Interviewer: The target is a bacterial putative pre-16S rRNA nuclease.

Target sequence: MNMIMQRDVTGLRTAVRIMAIDYGTKRLGVAISDPGCTMAHPLKTVAVHADGSHMDELLKITTDYEVKRVIVGLPLNMDGSVSEIAREVMSWAQNLEIFLDLPVEFFDERLSSFDAHELLMAHQVRGRKRRKVVDKIAASLILKEYLDTHGS

Starting minibinder: SPYDEEEEREIRELTAAFTRRVDELLDAHERNGSDYELFQAMYRAGKRFSRRLRRIRRRFRRLRAQ

The two are predicted to dock like this:
Amino acid sequence: MNMIMQRDVTGLRTAVRIMAIDYGTKRLGVAISDPGCTMAHPLKTVAVHADGSHMDELLKITTDYEVKRVIVGLPLNMDGSVSEIAREVMSWAQNLEIFLDLPVEFFDERLSSFDAHELLMAHQVRGRKRRKVVDKIAASLILKEYLDTHGS
Amino acid sequence: SPYDEEEEREIRELTAAFTRRVDELLDAHERNGSDYELFQAMYRAGKRFSRRLRRIRRRFRRLRAQ
Repeated sequence: MNMIMQRDVTGLRTAVRIMAIDYGTKRLGVAISDPGCTMAHPLKTVAVHADGSHMDELLKITTDYEVKRVIVGLPLNMDGSVSEIAREVMSWAQNLEIFLDLPVEFFDERLSSFDAHELLMAHQVRGRKRRKVVDKIAASLILKEYLDTHGS
Repeated sequence: SPYDEEEEREIRELTAAFTRRVDELLDAHERNGSDYELFQAMYRAGKRFSRRLRRIRRRFRRLRAQ
């Protein structure tokens, strides 16, 4: 029973994954990296509930995938000022960091590659299934851009 | 500026093309498509959109400076 050897035989890497969250008041788009932190993968869309069950769902994801860092998109105004939604994201992320006991970082969504993210989120898609797909794709865009600009 | 309407028109056309591409990709995905493949295609389309948007804006900045 060598848990480290099982991970080592897959490339000599620890299972160090990054999770990204595209915050919304009703739904959280979730993406996850590979253990080598080079690729982003859409994972799921988590519905926000008043009873906080979405927080337990996020904790289970971080446990199951051995996530070591969480990235939350931060939708600042273009001039760098804190928008109303960015303030909400910051408050939520503080609670998330405490709840998960993991480092939570913000990723500034004003970076040049995010024009498409804004259009994708504003795009009126038909149906709940399409909306859920769009949400986790949007989280994947955040994660991919983070990985590309913070390349390890 | 006399260029504002033309720049706005070009950006609207670029945005409409991106929106049509997103709809096409979602349609294809509903036919047993992979989430990862959809993400890859949307990522590429988004990068192309951003690149072309920057070129439009740079060109009109140059024209206004003349």

Designer: Every structure and outcome here comes from computational prediction, with nothing measured in a lab.

Interviewer: Is binding lost with p.Gly46Trp/p.Ser50Phe in the binder?

Designer: Yes, predicted binding declines. Gly46, in the binder's second helix, only grazes the target's Ala116, while tryptophan reaches Ser112, Ala116, Leu141 and Glu145. Phe50 rests against Ser112 and Ala116 but gives up serine's hydrogen bond to the Ser112 backbone. The binder's Phe39 also leaves the target's Ile137. Two large rings may crowd this patch, though neither can be blamed alone. The starting design remains the parent, the one each new mutation builds on.

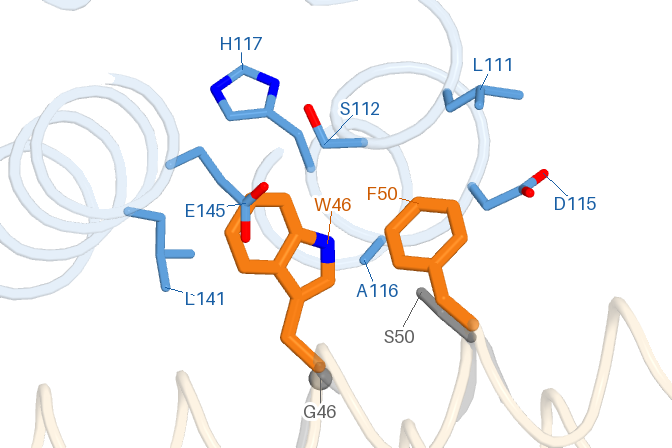
p.Gly46Trp/p.Ser50Phe near the target's Ser112, Ala116, Leu141 and Glu145, with old side chains gray, new ones orange and target residues blue. Only one of the repeated predictions is pictured each time, with dashes for its possible hydrogen bonds; a bond that most other predictions lack is treated as absent in the text.

Interviewer: What is the expected affinity change for p.Thr19Ser/p.Asp23Thr?

Designer: None to speak of. In the binder's first helix, Thr19 leans on the target's His123 and Asp23 hydrogen-bonds to it. Both replacements merely brush that histidine, so the original contacts seem dispensable. The parent stays.

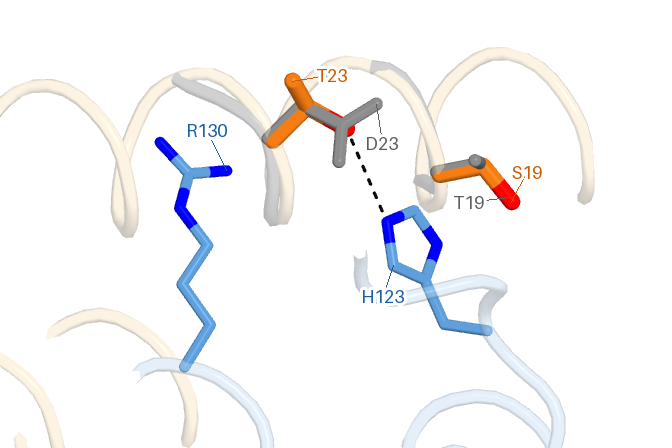
p.Thr19Ser/p.Asp23Thr beside the target's His123 and Arg130.

Interviewer: Describe the binding consequence of p.Leu38Gln.

Designer: Decline, as predicted. Leu38, in the second helix, sits against the target's Ile137. Glutamine keeps that contact, but a polar amide is probably a poorer partner for a hydrocarbon side chain. New polar contacts elsewhere don't make up for it, and the leucine stays.

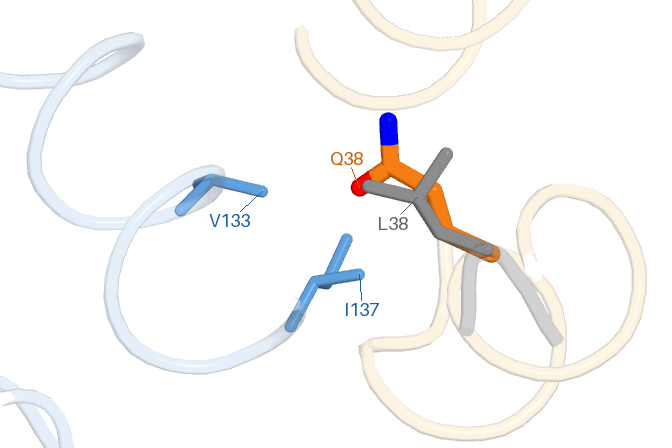
p.Leu38Gln with the target's Val133 and Ile137.

Interviewer: Does p.Leu38Asp weaken the interaction?

Designer: Yes, the modelled interaction weakens sharply. Where leucine meets the target's Ile137, aspartate brings a short, charged side chain, and the binder can no longer be placed reliably. Stripping water from a charge against a nonpolar surface is costly, which may explain why it fares worse than glutamine. It is dropped.

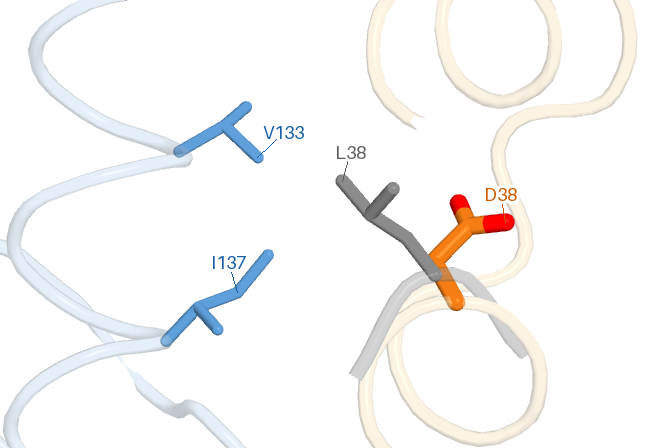
p.Leu38Asp with the target's Val133 and Ile137.

Interviewer: Does p.Tyr36Gln make the binder stick better?

Designer: No, predicted binding stays roughly where it was. Tyr36, early in the second helix, lies against the target's Met39 and His41. Glutamine lets go of Met39 but hydrogen-bonds to His41 and the backbone of Ala40. That looks like an even trade of ring packing for polar bonds, and the parent keeps tyrosine.

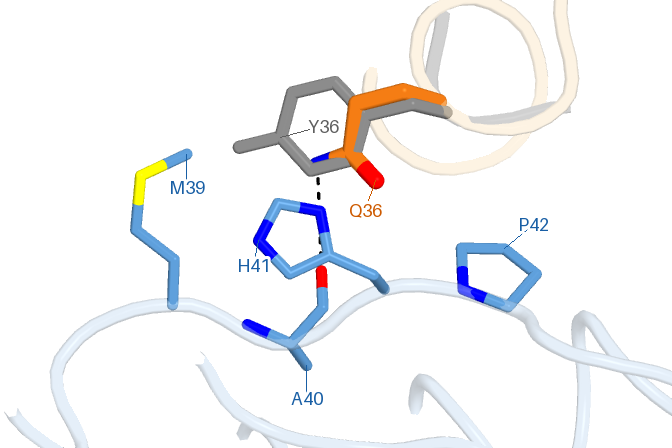
p.Tyr36Gln alongside the target's Met39, Ala40, His41 and Pro42.

Interviewer: Is p.Asp27His/p.Asp35Gln neutral for binding?

Designer: No, it's predicted to be severely detrimental. Asp27 in the first helix forms a salt bridge with the target's Arg130. Asp35 in the second forms one with Lys136 and touches Pro42. With both negative charges gone, no trustworthy bound arrangement emerges. The charge pairing probably helps position the binder, but I can't tell which mutation matters more. Both aspartates stay.

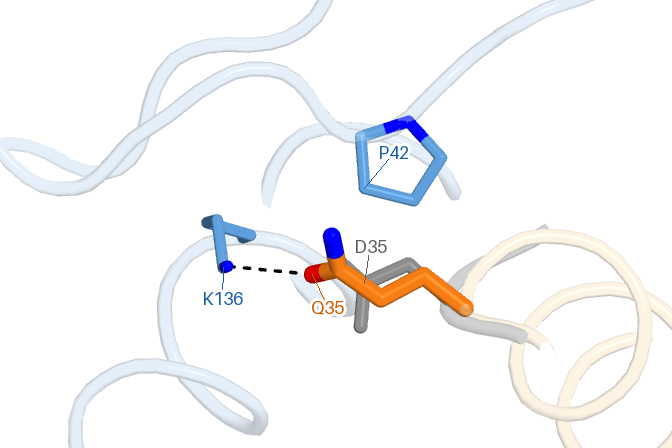
The p.Asp35Gln mutation near the target's Pro42 and Lys136.

Interviewer: Is binding lost with p.Thr19Leu/p.Tyr43Trp?

Designer: No, the prediction is a gain. Leu19 keeps threonine's contact with the target's His123 and extends to Leu119. In the second helix, Trp43 gives up tyrosine's hydrogen bond to Asp148, but still lies along Leu141 and Lys144 and adds Glu145. Elsewhere, the binder's Arg57 gains a salt bridge to Asp115, while its Phe39 leaves Ile137. Broader nonpolar coverage is a plausible cause, though the credit belongs to the pair. This becomes the parent.

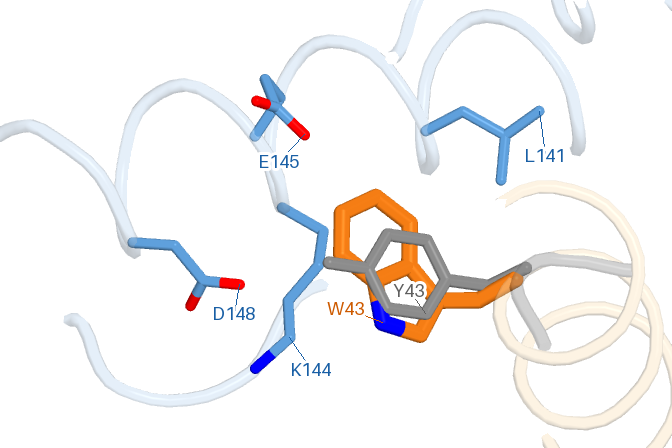
The p.Tyr43Trp mutation with the target's Leu141, Lys144, Glu145 and Asp148.

Interviewer: What affinity change is expected for p.Leu38Ile?

Designer: Essentially none. Isoleucine meets the target's Ile137 just as leucine does, with some reshuffling of contacts elsewhere. Set beside glutamine and aspartate, this suggests that nonpolar character matters more here than exact branching. The parent keeps Leu38.

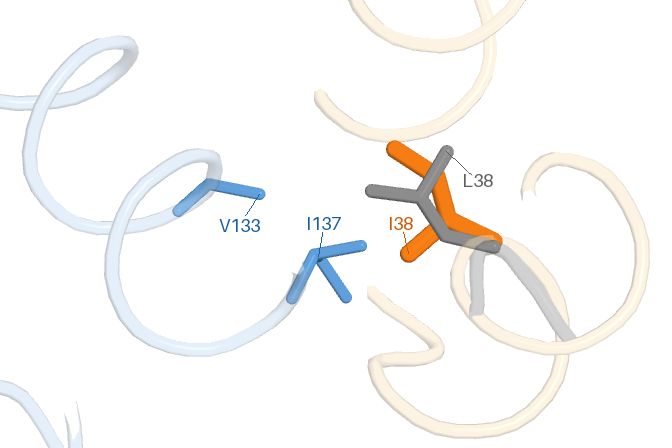
p.Leu38Ile next to the target's Val133 and Ile137.

Interviewer: What does p.Phe39His do to binding?

Designer: Improvement, by the prediction. The binder's Phe39 sits among the target's Ala40, Pro42, Ser140, Leu141 and Lys144, where a strand meets a helix. Histidine keeps all but Ala40 and adds a hydrogen bond to Ser140, while the binder's Met42 picks up Leu141. A flat ring that can also satisfy a hydroxyl seems to suit this partly polar site. His39 joins Leu19 and Trp43 in the new parent.

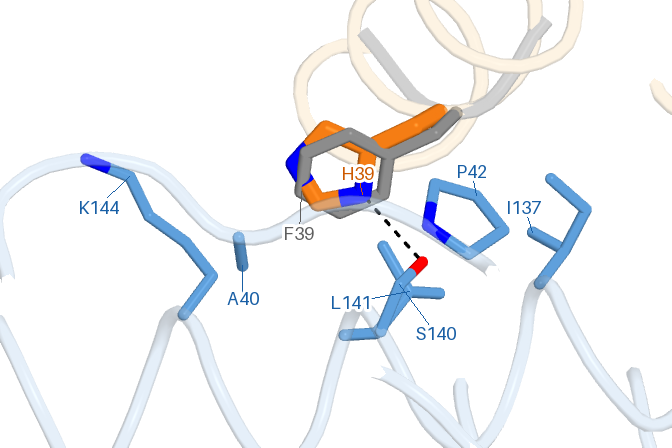
p.Phe39His amid the target's Pro42, Ser140, Leu141 and Lys144.

Interviewer: Does p.His39Ile weaken the interaction?

Designer: Yes, by a large predicted margin. Isoleucine touches the target's Pro42, Ile137 and Ser140, but loses Leu141, Lys144 and the hydrogen bond. The binder's Tyr36 also slips off His41. Since phenylalanine lacks that bond too, the ring's shape and reach probably matter as well. His39 stays.

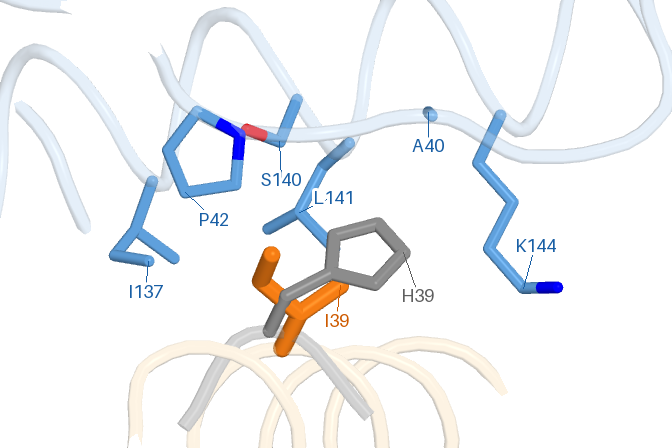
p.His39Ile with the target's Pro42, Ile137, Ser140, Leu141 and Lys144.

Interviewer: On the current parent, does p.Tyr36Gln make the binder stick better?

Designer: No, computed binding hardly moves. Glutamine again exchanges tyrosine's packing against the target's Met39 and His41 for hydrogen bonds to His41 and the Ala40 backbone. The trade looks even in both backgrounds, and Tyr36 remains.

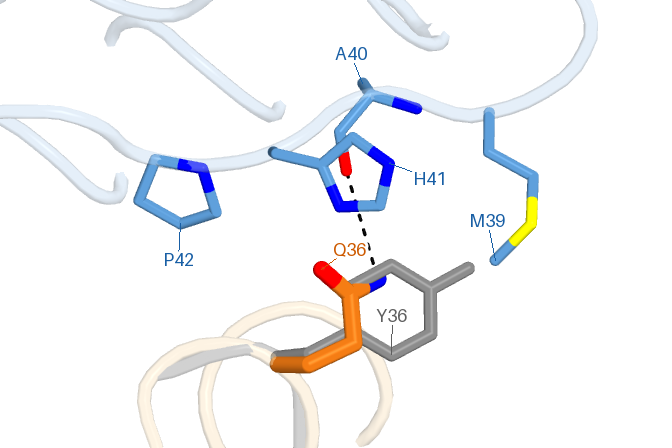
p.Tyr36Gln near the target's Met39, Ala40 and His41.

Interviewer: Is p.Leu26Trp/p.His39Met neutral?

Designer: No, it's predicted to be highly detrimental. In the first helix, Trp26 spreads from leucine's partner, the target's Val134, onto Arg130 and Val133. The binder's Met39 keeps Pro42, Ser140 and Leu141 but loses Lys144 and the hydrogen bond, and its Met42 comes away from Ile137 and Leu141. Losing the histidine ring may hurt, as with isoleucine, but the bulky tryptophan could contribute too. Neither is kept.

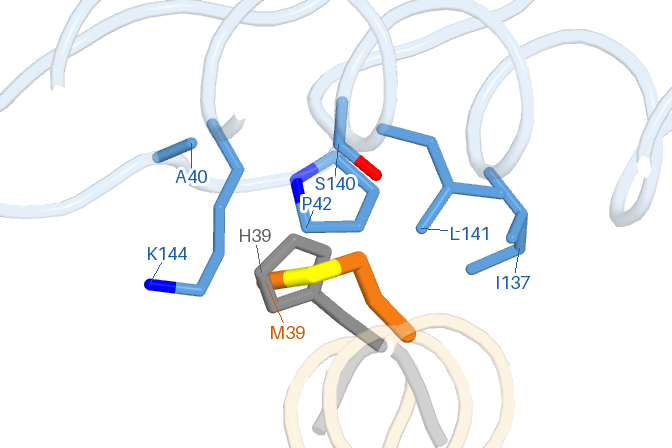
The p.His39Met mutation among the target's Pro42, Ser140, Leu141 and Lys144.

Interviewer: Is binding lost with p.Gly46Val?

Designer: No, it's predicted to be preserved. Glycine skims the target's Ser113 and Ala116, whereas valine settles against Ala116. Meanwhile the binder's Tyr36, His39 and Met42 lose touch with His41, Lys144 and Leu141, respectively. There seems to be room for a modest side chain, with no net benefit. Gly46 stays.

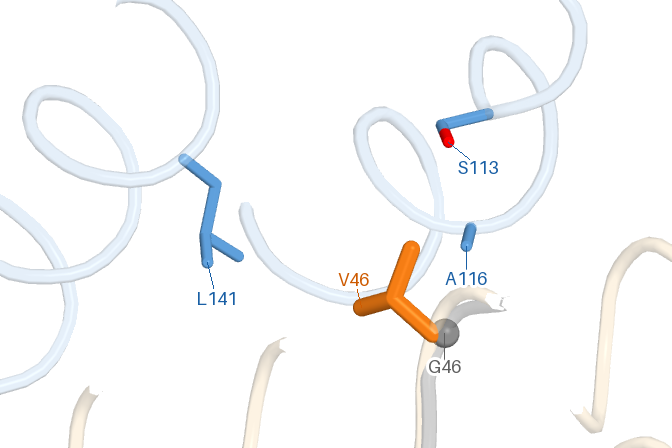
p.Gly46Val near the target's Ser113, Ala116 and Leu141.

Interviewer: What is the expected affinity change for p.Glu30Arg/p.His39Arg?

Designer: A large decrease. Glu30, in the first helix, forms a salt bridge with the target's Arg130, while arginine there finds no lasting partner. Arg39 keeps Pro42 and hydrogen-bonds to the Ala40 backbone, but abandons Ser140, Leu141 and Lys144. Both mutations put positive charge near positive target residues, so repulsion could add to the lost contacts. Their shares can't be separated, and the parent stands.

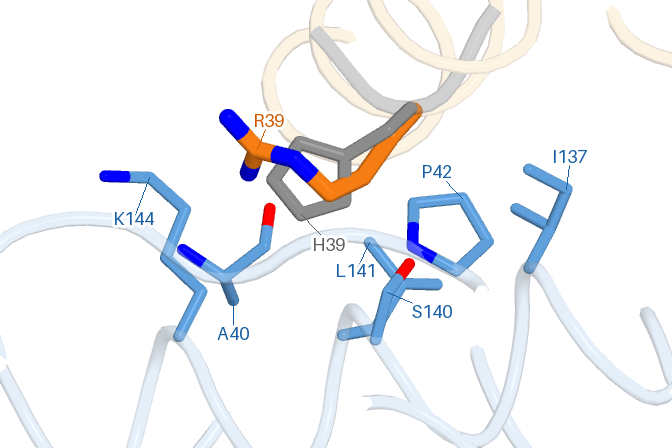
The p.His39Arg mutation with the target's Ala40, Pro42, Ser140 and Lys144.

Interviewer: Briefly, what is the binding consequence of p.Tyr36Gln/p.Phe49Tyr?

Designer: None of note is predicted. Gln36 again swaps ring packing for hydrogen bonds to the target's Ala40 and His41. Farther along the second helix, Tyr49 covers Asp115, Ala116 and Leu119, as phenylalanine does. The parent is unchanged.

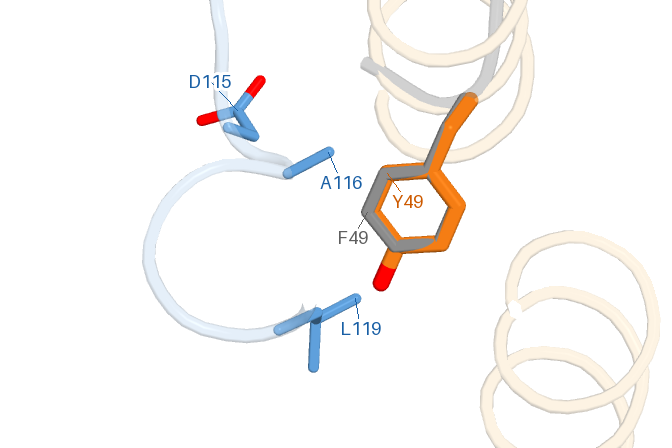
The p.Phe49Tyr mutation against the target's Asp115, Ala116 and Leu119.

Interviewer: Does p.Phe49Tyr alone weaken the interaction?

Designer: No, the modelled interaction is essentially unaffected. Either ring lies on the target's Asp115, Ala116 and Leu119, and the added hydroxyl makes no hydrogen bond to the target. The ring presumably does the work, so Phe49 stays.

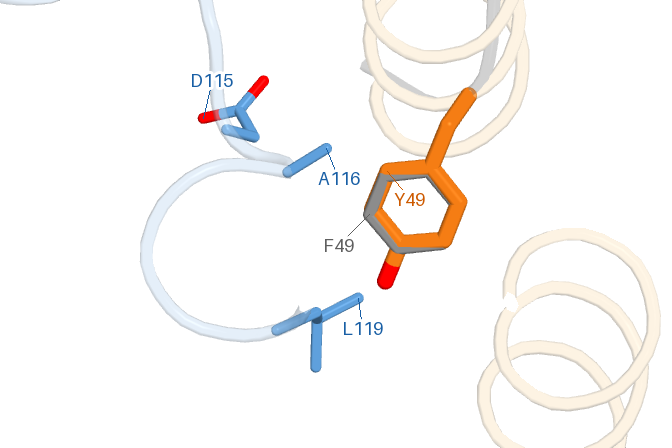
p.Phe49Tyr with the target's Asp115, Ala116 and Leu119.

Interviewer: Does p.Thr15Asn make the binder stick better?

Designer: No, predicted binding is about level. Both small polar residues touch the target's Leu119 from the first helix. Elsewhere, contacts come and go, including the loss of the salt bridge from the binder's Arg57 to Asp115, with no net effect. Thr15 is retained.

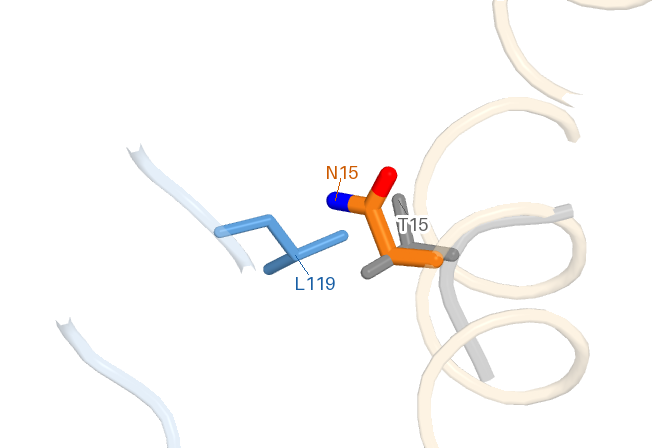
p.Thr15Asn beside the target's Leu119.

Interviewer: Which design comes out best overall?

Designer: The one carrying p.Thr19Leu/p.Phe39His/p.Tyr43Trp. Its modelled interface is confident, and it is predicted to bind far better than the starting design.

Final sequence: SPYDEEEEREIRELTAAFLRRVDELLDAHERNGSDYELHQAMWRAGKRFSRRLRRIRRRFRRLRAQ

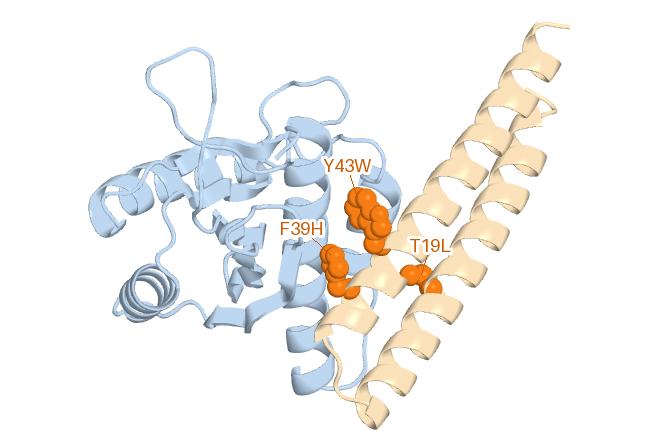
The whole final complex, with the target pale blue, the binder pale orange and the side chains that differ from the start as orange spheres.

Interviewer: What does this target want from a binder?

Designer: The predictions favor two helices with a largely nonpolar contact face. Binder position 38 wants leucine or isoleucine against the target's Ile137. Position 39 does best with histidine, a ring that fits between Pro42 and Leu141 and hydrogen-bonds to Ser140. Leu19 and Trp43 are favored as a pair, the first over Leu119 and His123, the second along Leu141, Lys144 and Glu145. Either phenylalanine or tyrosine serves at 49. The binder's Phe18, Val22 and Met42 add nonpolar packing, though they are never varied.

The predictions also favor keeping the binder's Asp27, Glu30 and Asp35 opposite the target's Arg130 and Lys136, though that evidence comes only from double mutations. Positions 15 and 36 tolerate the polar swaps tried, and 46 accepts valine.

They argue against glutamine and especially aspartate at 38, isoleucine at 39, and large rings at 46 and 50 together. Methionine and arginine at 39, and tryptophan at 26, are suspect, though none is tried alone. Touching more of the target does not by itself improve predicted binding.